The target is a BMC domain-containing protein from Chlorobiales.

Target sequence: MSALGIVETKGFVGALEAANAMLKAGNVELVSKEAIGGGYVAVVVKGEQPAVKHAVEAGAIAAQRAGELISAHMLENPHEHLYRLLSKV

Starting minibinder: DSEVRIDFNGADPAFLERLLAMALRIKARLNGGELSDEEIAEIMKNPRKRREAAIEILGPEIAEKMNYEAR

The two are predicted to dock like this:
């Protein structure tokens, strides 16, 4: 069972900083980087819930340090359809 | 607790709305552009269509959170 972690950032620099920190902090897989309107970016990772929690914490801090953090979220038990959609990209 | 706030329960309605829109765009891309950007925007603007899409893609539990503002 896998969780999803999402860090939303103001731009590409924040997204790169967040993605790098997330991958270093936990055993998670980067599954998506998507524009979410207004030039904003969402970085999505998947993995076991404890790993995703640590990754989202680290990614949010990294994006905050870059001055680009908008928000950070975790979905512990995402619906199967959502998980499959994000995992295929 | 005033440092970085993280929504560990995925309960922020505004986030769930953006998540649904993102999922619809991905679904359209994977299905060869089945939904145009204009069609996705229409779904997101229409509360009934948005709820129906949310139930299908995000599930009824999350769709309920989107349609009833978090408390």
């Amino acid at each position: 069972m896998s969780a999803l972690g999402i860090v939303e950032t103001k731009g590409f620099v924040g997204a790169l900083e967040a993605a790098n920190a997330m991958l270093k902090a936990g055993n998670v897989e980067l599954v998506s980087k998507e524009a979410i309107g207004g030039g904003y970016v969402a970085v999505v990772v998947k993995g076991e819930q404890p790993a995703v929690k640590h990754a989202v914490e680290a990614g949010a801090i990294a994006a905050q340090r870059a001055g680009e953090l908008i928000s950070a979220h975790m979905l512990e038990n995402p619906h199967e359809h959502l998980y499959r959609l994000l995992s295929k990209v | 607790d005033s440092e970085v706030r993280i929504d560990f329960n995925g309960a922020d309605p505004a986030f769930l709305e953006r998540l649904l829109a993102m999922a619809l765009r991905i679904k359209a891309r994977l299905n060869g552009g089945e939904l145009s950007d204009e069609e996705i925007a229409e779904i997101m603007k229409n509360p009934r269509k948005r709820r129906e899409a949310a139930i299908e893609i995000l599930g009824p539990e999350i769709a309920e959170k989107m349609n009833y503002e978090a408390r």

Every structure and every effect on binding described here is predicted by computation, not measured.

## Variant 1

R5G, F8L and L19I together rank lower than the starting design, which remains the template. In the template, binder Arg5 grazes target Ala72, Phe8 lies against target Lys53, Glu57 and Met74, and Leu19 in helix 1 meets target Leu82. The variant cannot be placed reliably, so there are no new contacts to show which substitution does the damage.

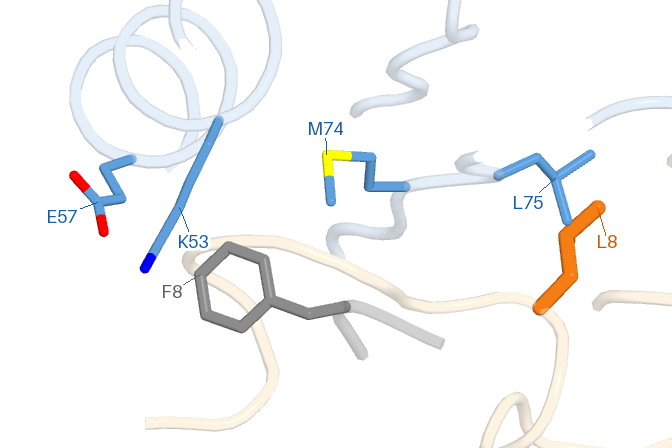
F8L, with the variant laid onto the template's pose: old side chain gray, new one orange, and target Lys53, Glu57, Met74 and Leu75 blue. Each close-up shows one of several predicted models, with close polar atoms joined by dashes; a bond that most other predictions lack is treated as absent in the text.

## Variant 2

With F15A and L30I, predicted affinity is about unchanged, and the template stays. Both sit in helix 1. Binder Phe15 covers target Ile6 and His73, whereas alanine only brushes His73, and position 30 trades target Lys88 for Leu85. Binder Asn9 also gains backbone hydrogen bonding with target Met74. Either the ring is dispensable or the new contacts offset its loss.

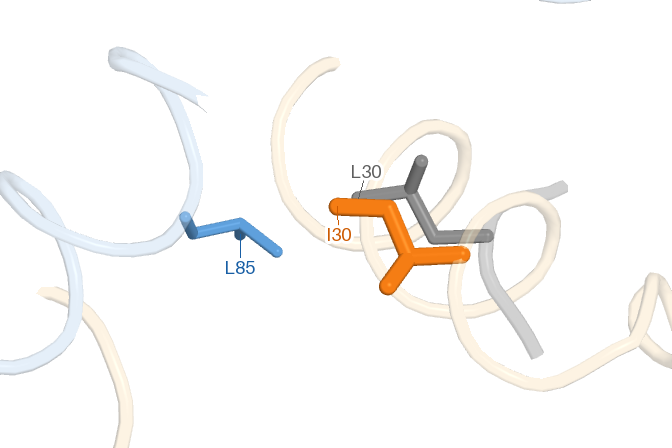
L30I beside target Leu85, with the old binder laid onto the new pose.

## Variant 3

The pair D7F and R29I is expected to make a weaker binder and is dropped. The binder's loop residue Asp7 pairs its backbone with target Ala72 and Met74 and hydrogen-bonds to His73, while binder Arg29 forms a salt bridge with target Glu34. Hydrophobic side chains can supply neither a hydrogen bond nor a charge, a plausible cost, though the variant has no trustworthy pose to check.

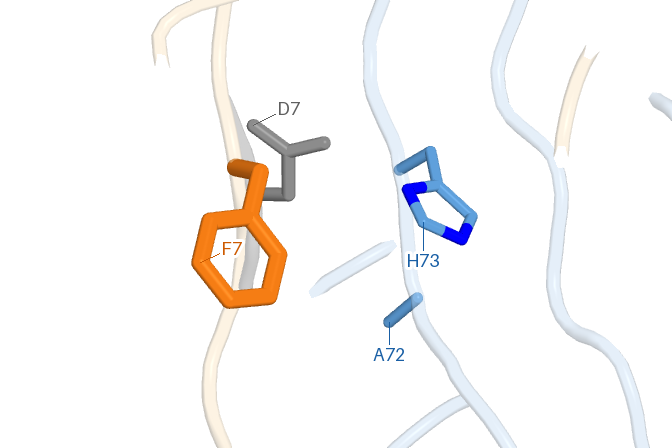
D7F with target Ala72 and His73.

## Variant 4

Predicted affinity increases with F8Y and I62L, and this variant becomes the template. Binder Tyr8 keeps a ring against target Lys53 and adds a hydrogen bond to Glu57, whose carboxylate is a natural partner for a phenolic hydroxyl. In helix 4, Leu62 just reaches target Leu75, where isoleucine has no lasting contact. The hydrogen bond is an attractive explanation, but either substitution could contribute.

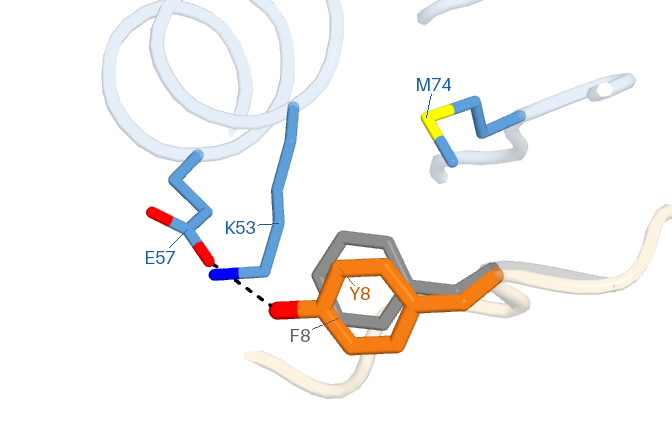
F8Y among target Lys53, Glu57 and Met74.

## Variant 5

Adding D1S, S2P and I6V gives a better predicted binder, and all three are carried forward. Binder position 1 makes no stable contact either way, Pro2 gives up serine's backbone hydrogen bond to target Gln64, and Val6 rests on target Val56, Glu57 and Ala72 just as isoleucine does. The contacts do not explain the gain; proline may help by stiffening the N-terminal loop.

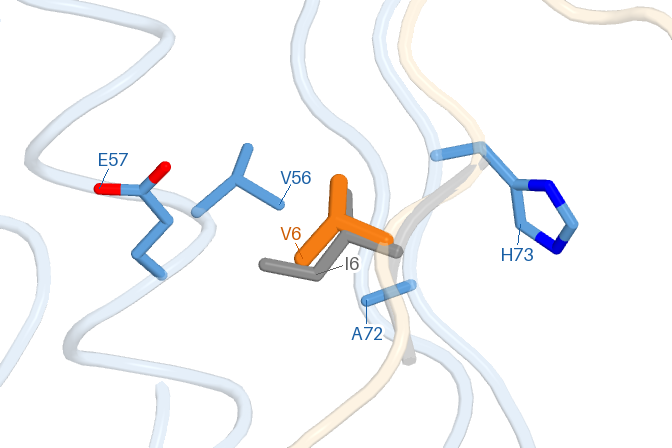
I6V with target Val56, Glu57, Ala72 and His73.

## Variant 6

Y8L, K27N and G59H rank far lower, so the template is kept. The binder shifts, and its residue 8 leaves target Lys53, Glu57 and Met74 for Leu75, losing the hydrogen bond. Binder Asn27 still meets target Leu85, and His59 leans on target His79, which glycine only skims. Leucine at position 8 has now appeared in two losing variants, suggesting a preference for a ring, although neither isolates it.

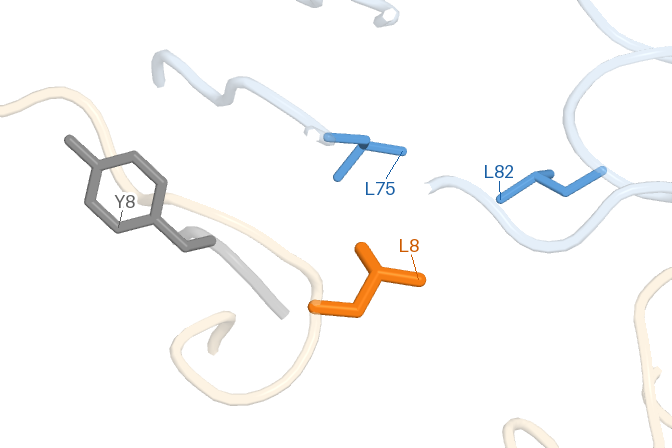
Y8L near target Leu75 and Leu82, with the old binder superposed on the new pose.

## Variant 7

With V4F, K27E and R50M, the design is more likely to bind, by the model, and becomes the template. Binder Phe4 keeps valine's contacts with target Ala60, Ile61 and Gln64 and extends to Leu69, covering more nonpolar surface. Binder Glu27 stays against target Leu85 and gains a hydrogen bond to His81, as does binder Glu56; carboxylates are good acceptors for an imidazole. Position 50, in helix 3, stays out of the interface. The credit cannot be divided among the three.

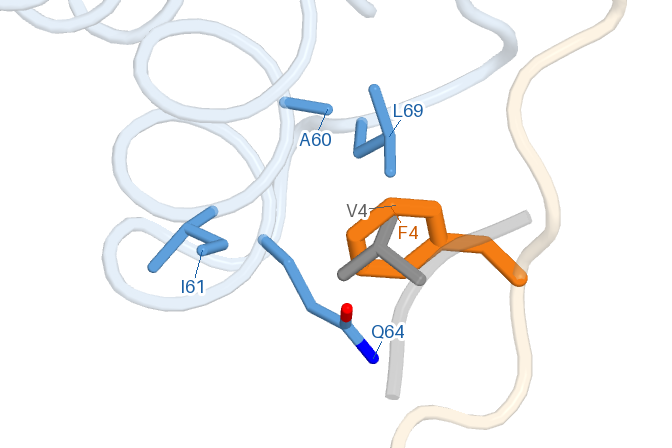
V4F against target Ala60, Ile61, Gln64 and Leu69.

## Variant 8

Y8W with M22R ranks about level with the template and is not adopted. Binder Trp8 loses the hydrogen bond to target Glu57 but spreads across Lys53, Val56, Glu57 and Met74. In helix 1, Met22 contacts target Glu34, Ile36, Ala42 and Leu86, of which arginine keeps only Ile36. The broader ring may compensate for a charged residue's poorer fit in that mostly nonpolar patch, or both changes may be nearly neutral.

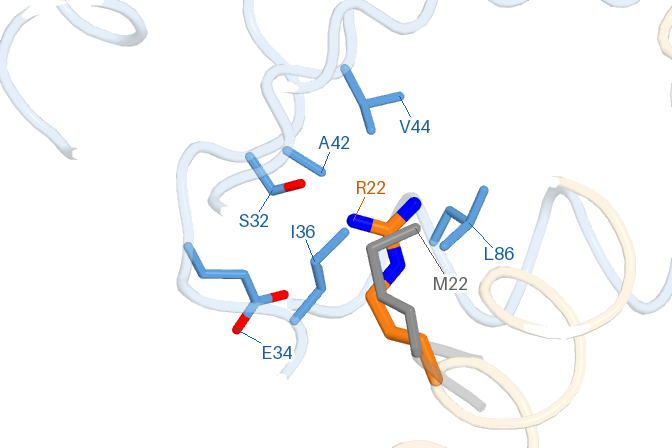
M22R with target Ser32, Glu34, Ile36, Ala42, Val44 and Leu86.

## Variant 9

Predicted affinity decreases with P2Y, D12S and I55Y, and none is kept. Before and after, these binder positions make only glancing contact with target Gln64, His73 and His79, respectively, which explains little. Elsewhere, binder Gly10 loses its backbone hydrogen bond to target Met74, so the cost may come indirectly, through the shape of the loop.

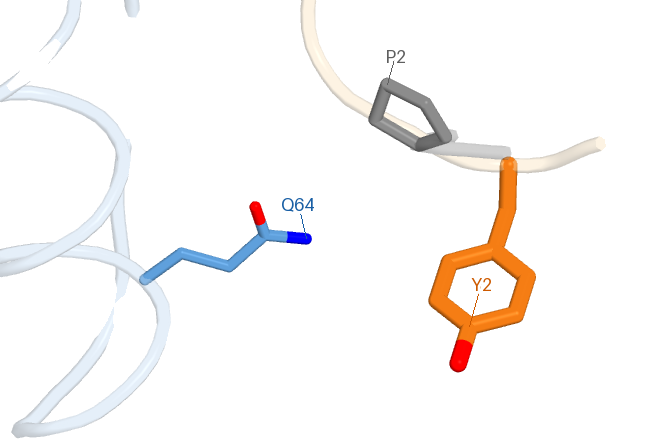
P2Y near target Gln64, with the old binder overlaid on the new pose.

## Variant 10

F4V, E27Y and L58F make a much poorer predicted binder, leaving the template in place. Binder Val4 loses target Ile61 and Leu69, and Tyr27 keeps target Leu85 but no longer hydrogen-bonds to His81. Phe58, in helix 3, sits on target Leu82 as leucine does. Binder Met22 also loses target Ala42 and Leu86, hinting that the two new rings disturb the seating of helix 1.

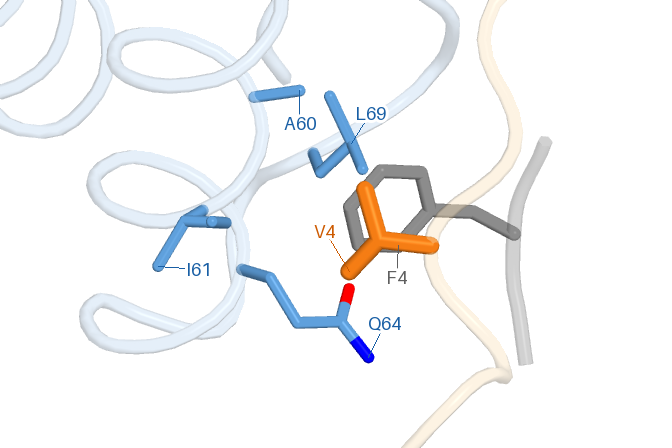
F4V with target Ala60, Ile61, Gln64 and Leu69.

## Variant 11

The combination E27L, L30Q and E56L is less likely to bind, by the model, and is set aside. Both binder glutamates hydrogen-bond to target His81, which leucine side chains cannot do. Leu27 retains target Leu85, but Leu56 also loses the backbone hydrogen bonds to target His79 and His81. Binder residue 30 stays peripheral, so the dismantled polar network is the likelier cause.

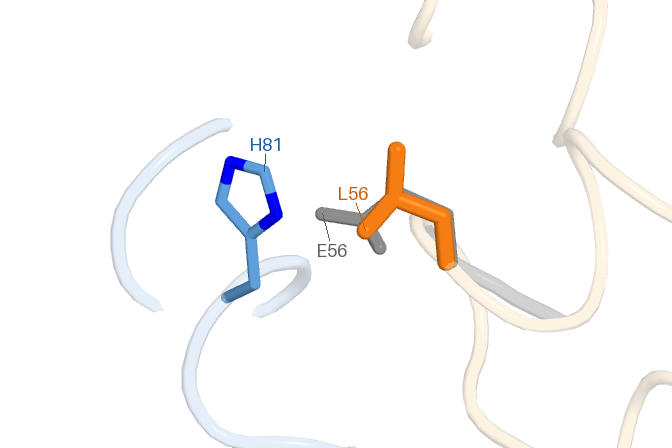
E56L beside target His81.

## Variant 12

E27H and G59K sharply decrease predicted affinity, and the template stands. In it, binder Glu27 engages target His81 and Leu85, and Gly59 lies lightly against target His79. No dependable pose emerges for the variant. Removing an acid and adding a lysine near two histidines could be unfavorable, as could losing glycine's backbone freedom.

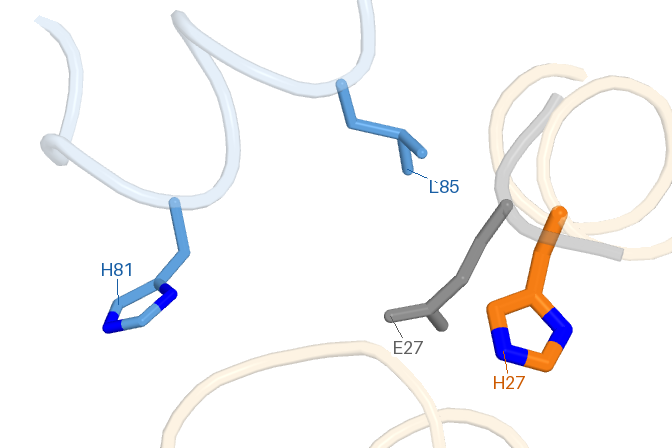
E27H with target His81 and Leu85.

## Variant 13

The variant carrying F4M, L19Y and L30P is expected to be a far weaker binder and is discarded. Binder Met4 keeps phenylalanine's partners except target Gln64. Tyr19 reaches beyond target Leu82 to Ile6 and Leu75, yet binder Glu56 loses a hydrogen bond to target His81. Pro30 gives up a faint contact with target Leu85 and, lacking an amide hydrogen, may distort helix 1. Wider contact at one position need not improve the whole interface.

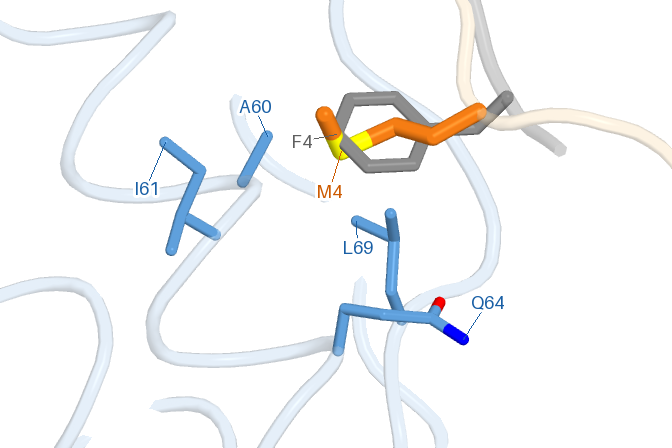
F4M among target Ala60, Ile61, Gln64 and Leu69.

## Variant 14

V6W, R18N and L19Y rank far below the template, which is retained. Binder Val6 fits against target Val56, Glu57 and Ala72, Arg18 forms a salt bridge with target Glu8, and Leu19 touches target Leu82. The variant's placement is too uncertain to interpret. Asparagine cannot keep the salt bridge, and the two large aromatics may overfill sites suited to smaller side chains.

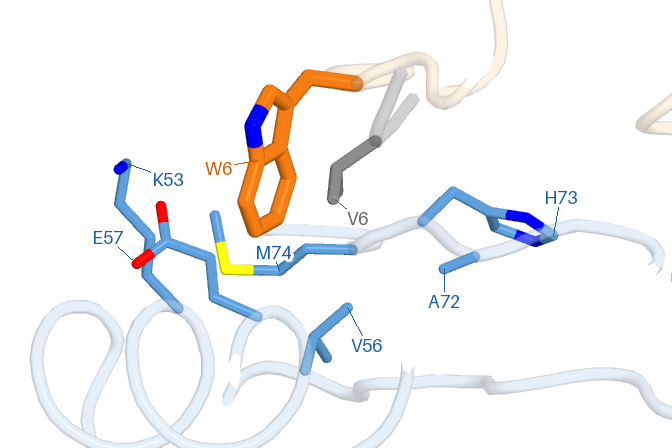
V6W with target Lys53, Val56, Glu57, Ala72, His73 and Met74.

## Variant 15

Predicted affinity decreases greatly with F15T and I57V, so neither is carried forward. Binder Thr15 keeps target His73 but loses Ile6 and Glu8. In helix 3, Val57 rests against target His81 and lacks isoleucine's backbone hydrogen bond to Leu82. Binder Asp7 also loses its hydrogen bond to target His73. Since Ala15 is tolerated in variant 2, losing the ring alone is a doubtful explanation; threonine's low helix propensity or the altered backbone contact at 57 may matter more.

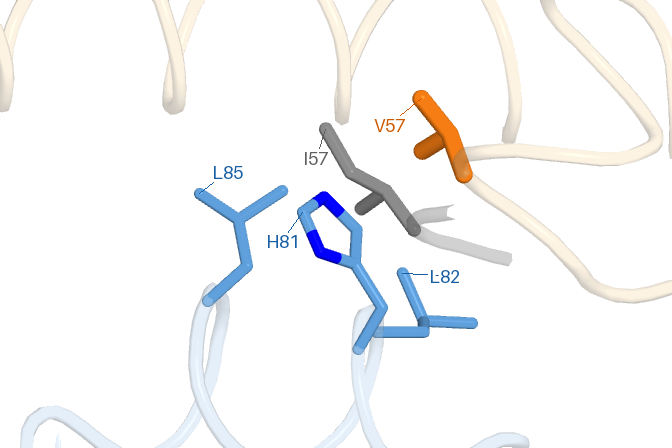
I57V near target His81, Leu82 and Leu85.

## Variant 16

G59Q with L62F gives a much poorer predicted binder, and the template is unchanged. Binder Gln59 makes fuller contact with target His79 and hydrogen-bonds to the backbone of Asn77, while Phe62 stays on target Leu75. However, binder Met22 loses target Ile36 and Leu86, and binder Glu56 loses its backbone bond to target His79. The added bulk seems to gain local contacts at the expense of fit elsewhere.

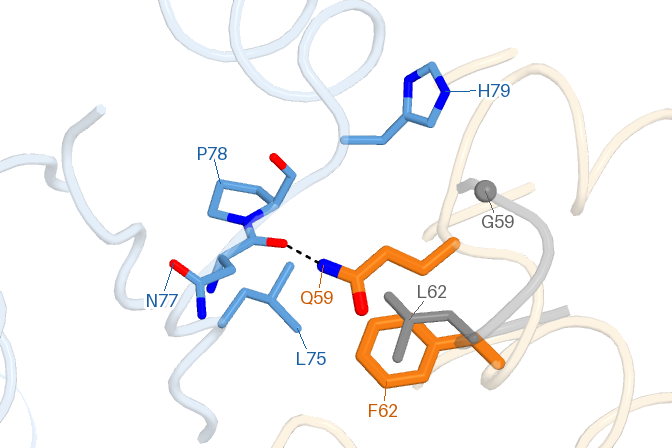
G59Q and L62F with target Leu75, Asn77, Pro78 and His79.

## Variant 17

F4V, D7S and Y8F leave predicted affinity about the same and are not adopted. Binder Val4 here reaches all of phenylalanine's partners. Ser7 keeps the backbone pairing with target Ala72 and Met74 without the hydrogen bond to His73, and Phe8 keeps target Lys53 and Met74 without the bond to Glu57. New hydrogen bonds from binder Asn9 to the backbone of target Met74 and Glu76 may compensate. F4V alone is therefore unlikely to explain the large drop in variant 10.

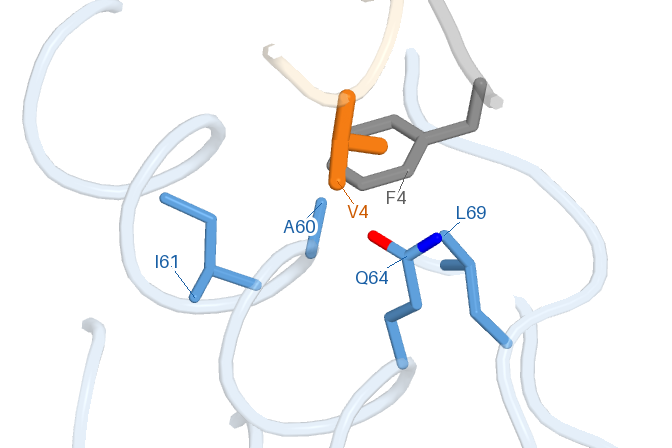
F4V beside target Ala60, Ile61, Gln64 and Leu69.

## The best design and what the predictions favor

Variant 7 is the best overall and ranks far higher than the start. It carries D1S, S2P, V4F, I6V, F8Y, K27E, R50M and I62L, and its interface is predicted with confidence.

Final sequence: SPEFRVDYNGADPAFLERLLAMALRIEARLNGGELSDEEIAEIMKNPRKMREAAIEILGPELAEKMNYEAR

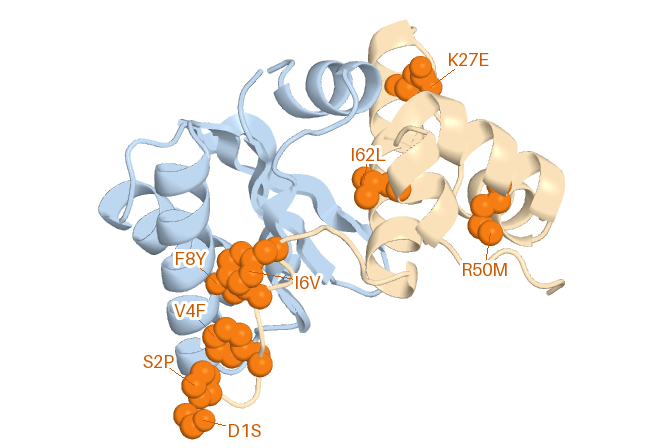
The final complex, with the target pale blue, the binder pale orange, and side chains that differ from the start as orange spheres.

The predictions favor an N-terminal binder loop whose backbone, at residues 7 and 10, pairs with the target strand carrying Ala72 and Met74. Alongside it they favor phenylalanine or valine at binder position 4, a compact aliphatic residue at 6 and an aromatic ring at 8, where tyrosine can also hydrogen-bond to target Glu57.

In helix 1, the favored design sets nonpolar Phe15, Leu19, Met22 and Ile26 against target Ile6, Leu82, Ile36 and Leu85, flanked by salt bridges from binder Arg18 and Arg29 to target Glu8 and Glu34. Positions 15 and 22 show some tolerance. Binder glutamates at 27 and 56 engage target His81, the backbone of binder Ile57 bonds to target Leu82, and leucines at 58 and 62 cover target Leu82 and Leu75.

The predictions disfavor variants that put bulky aromatics at binder positions 6, 19, 58 or 62, leucine at 8 or proline in helix 1, or that replace Gly59, those two arginines or those two glutamates. Because every variant combines substitutions, these preferences are inferred from patterns and are not established for any single residue.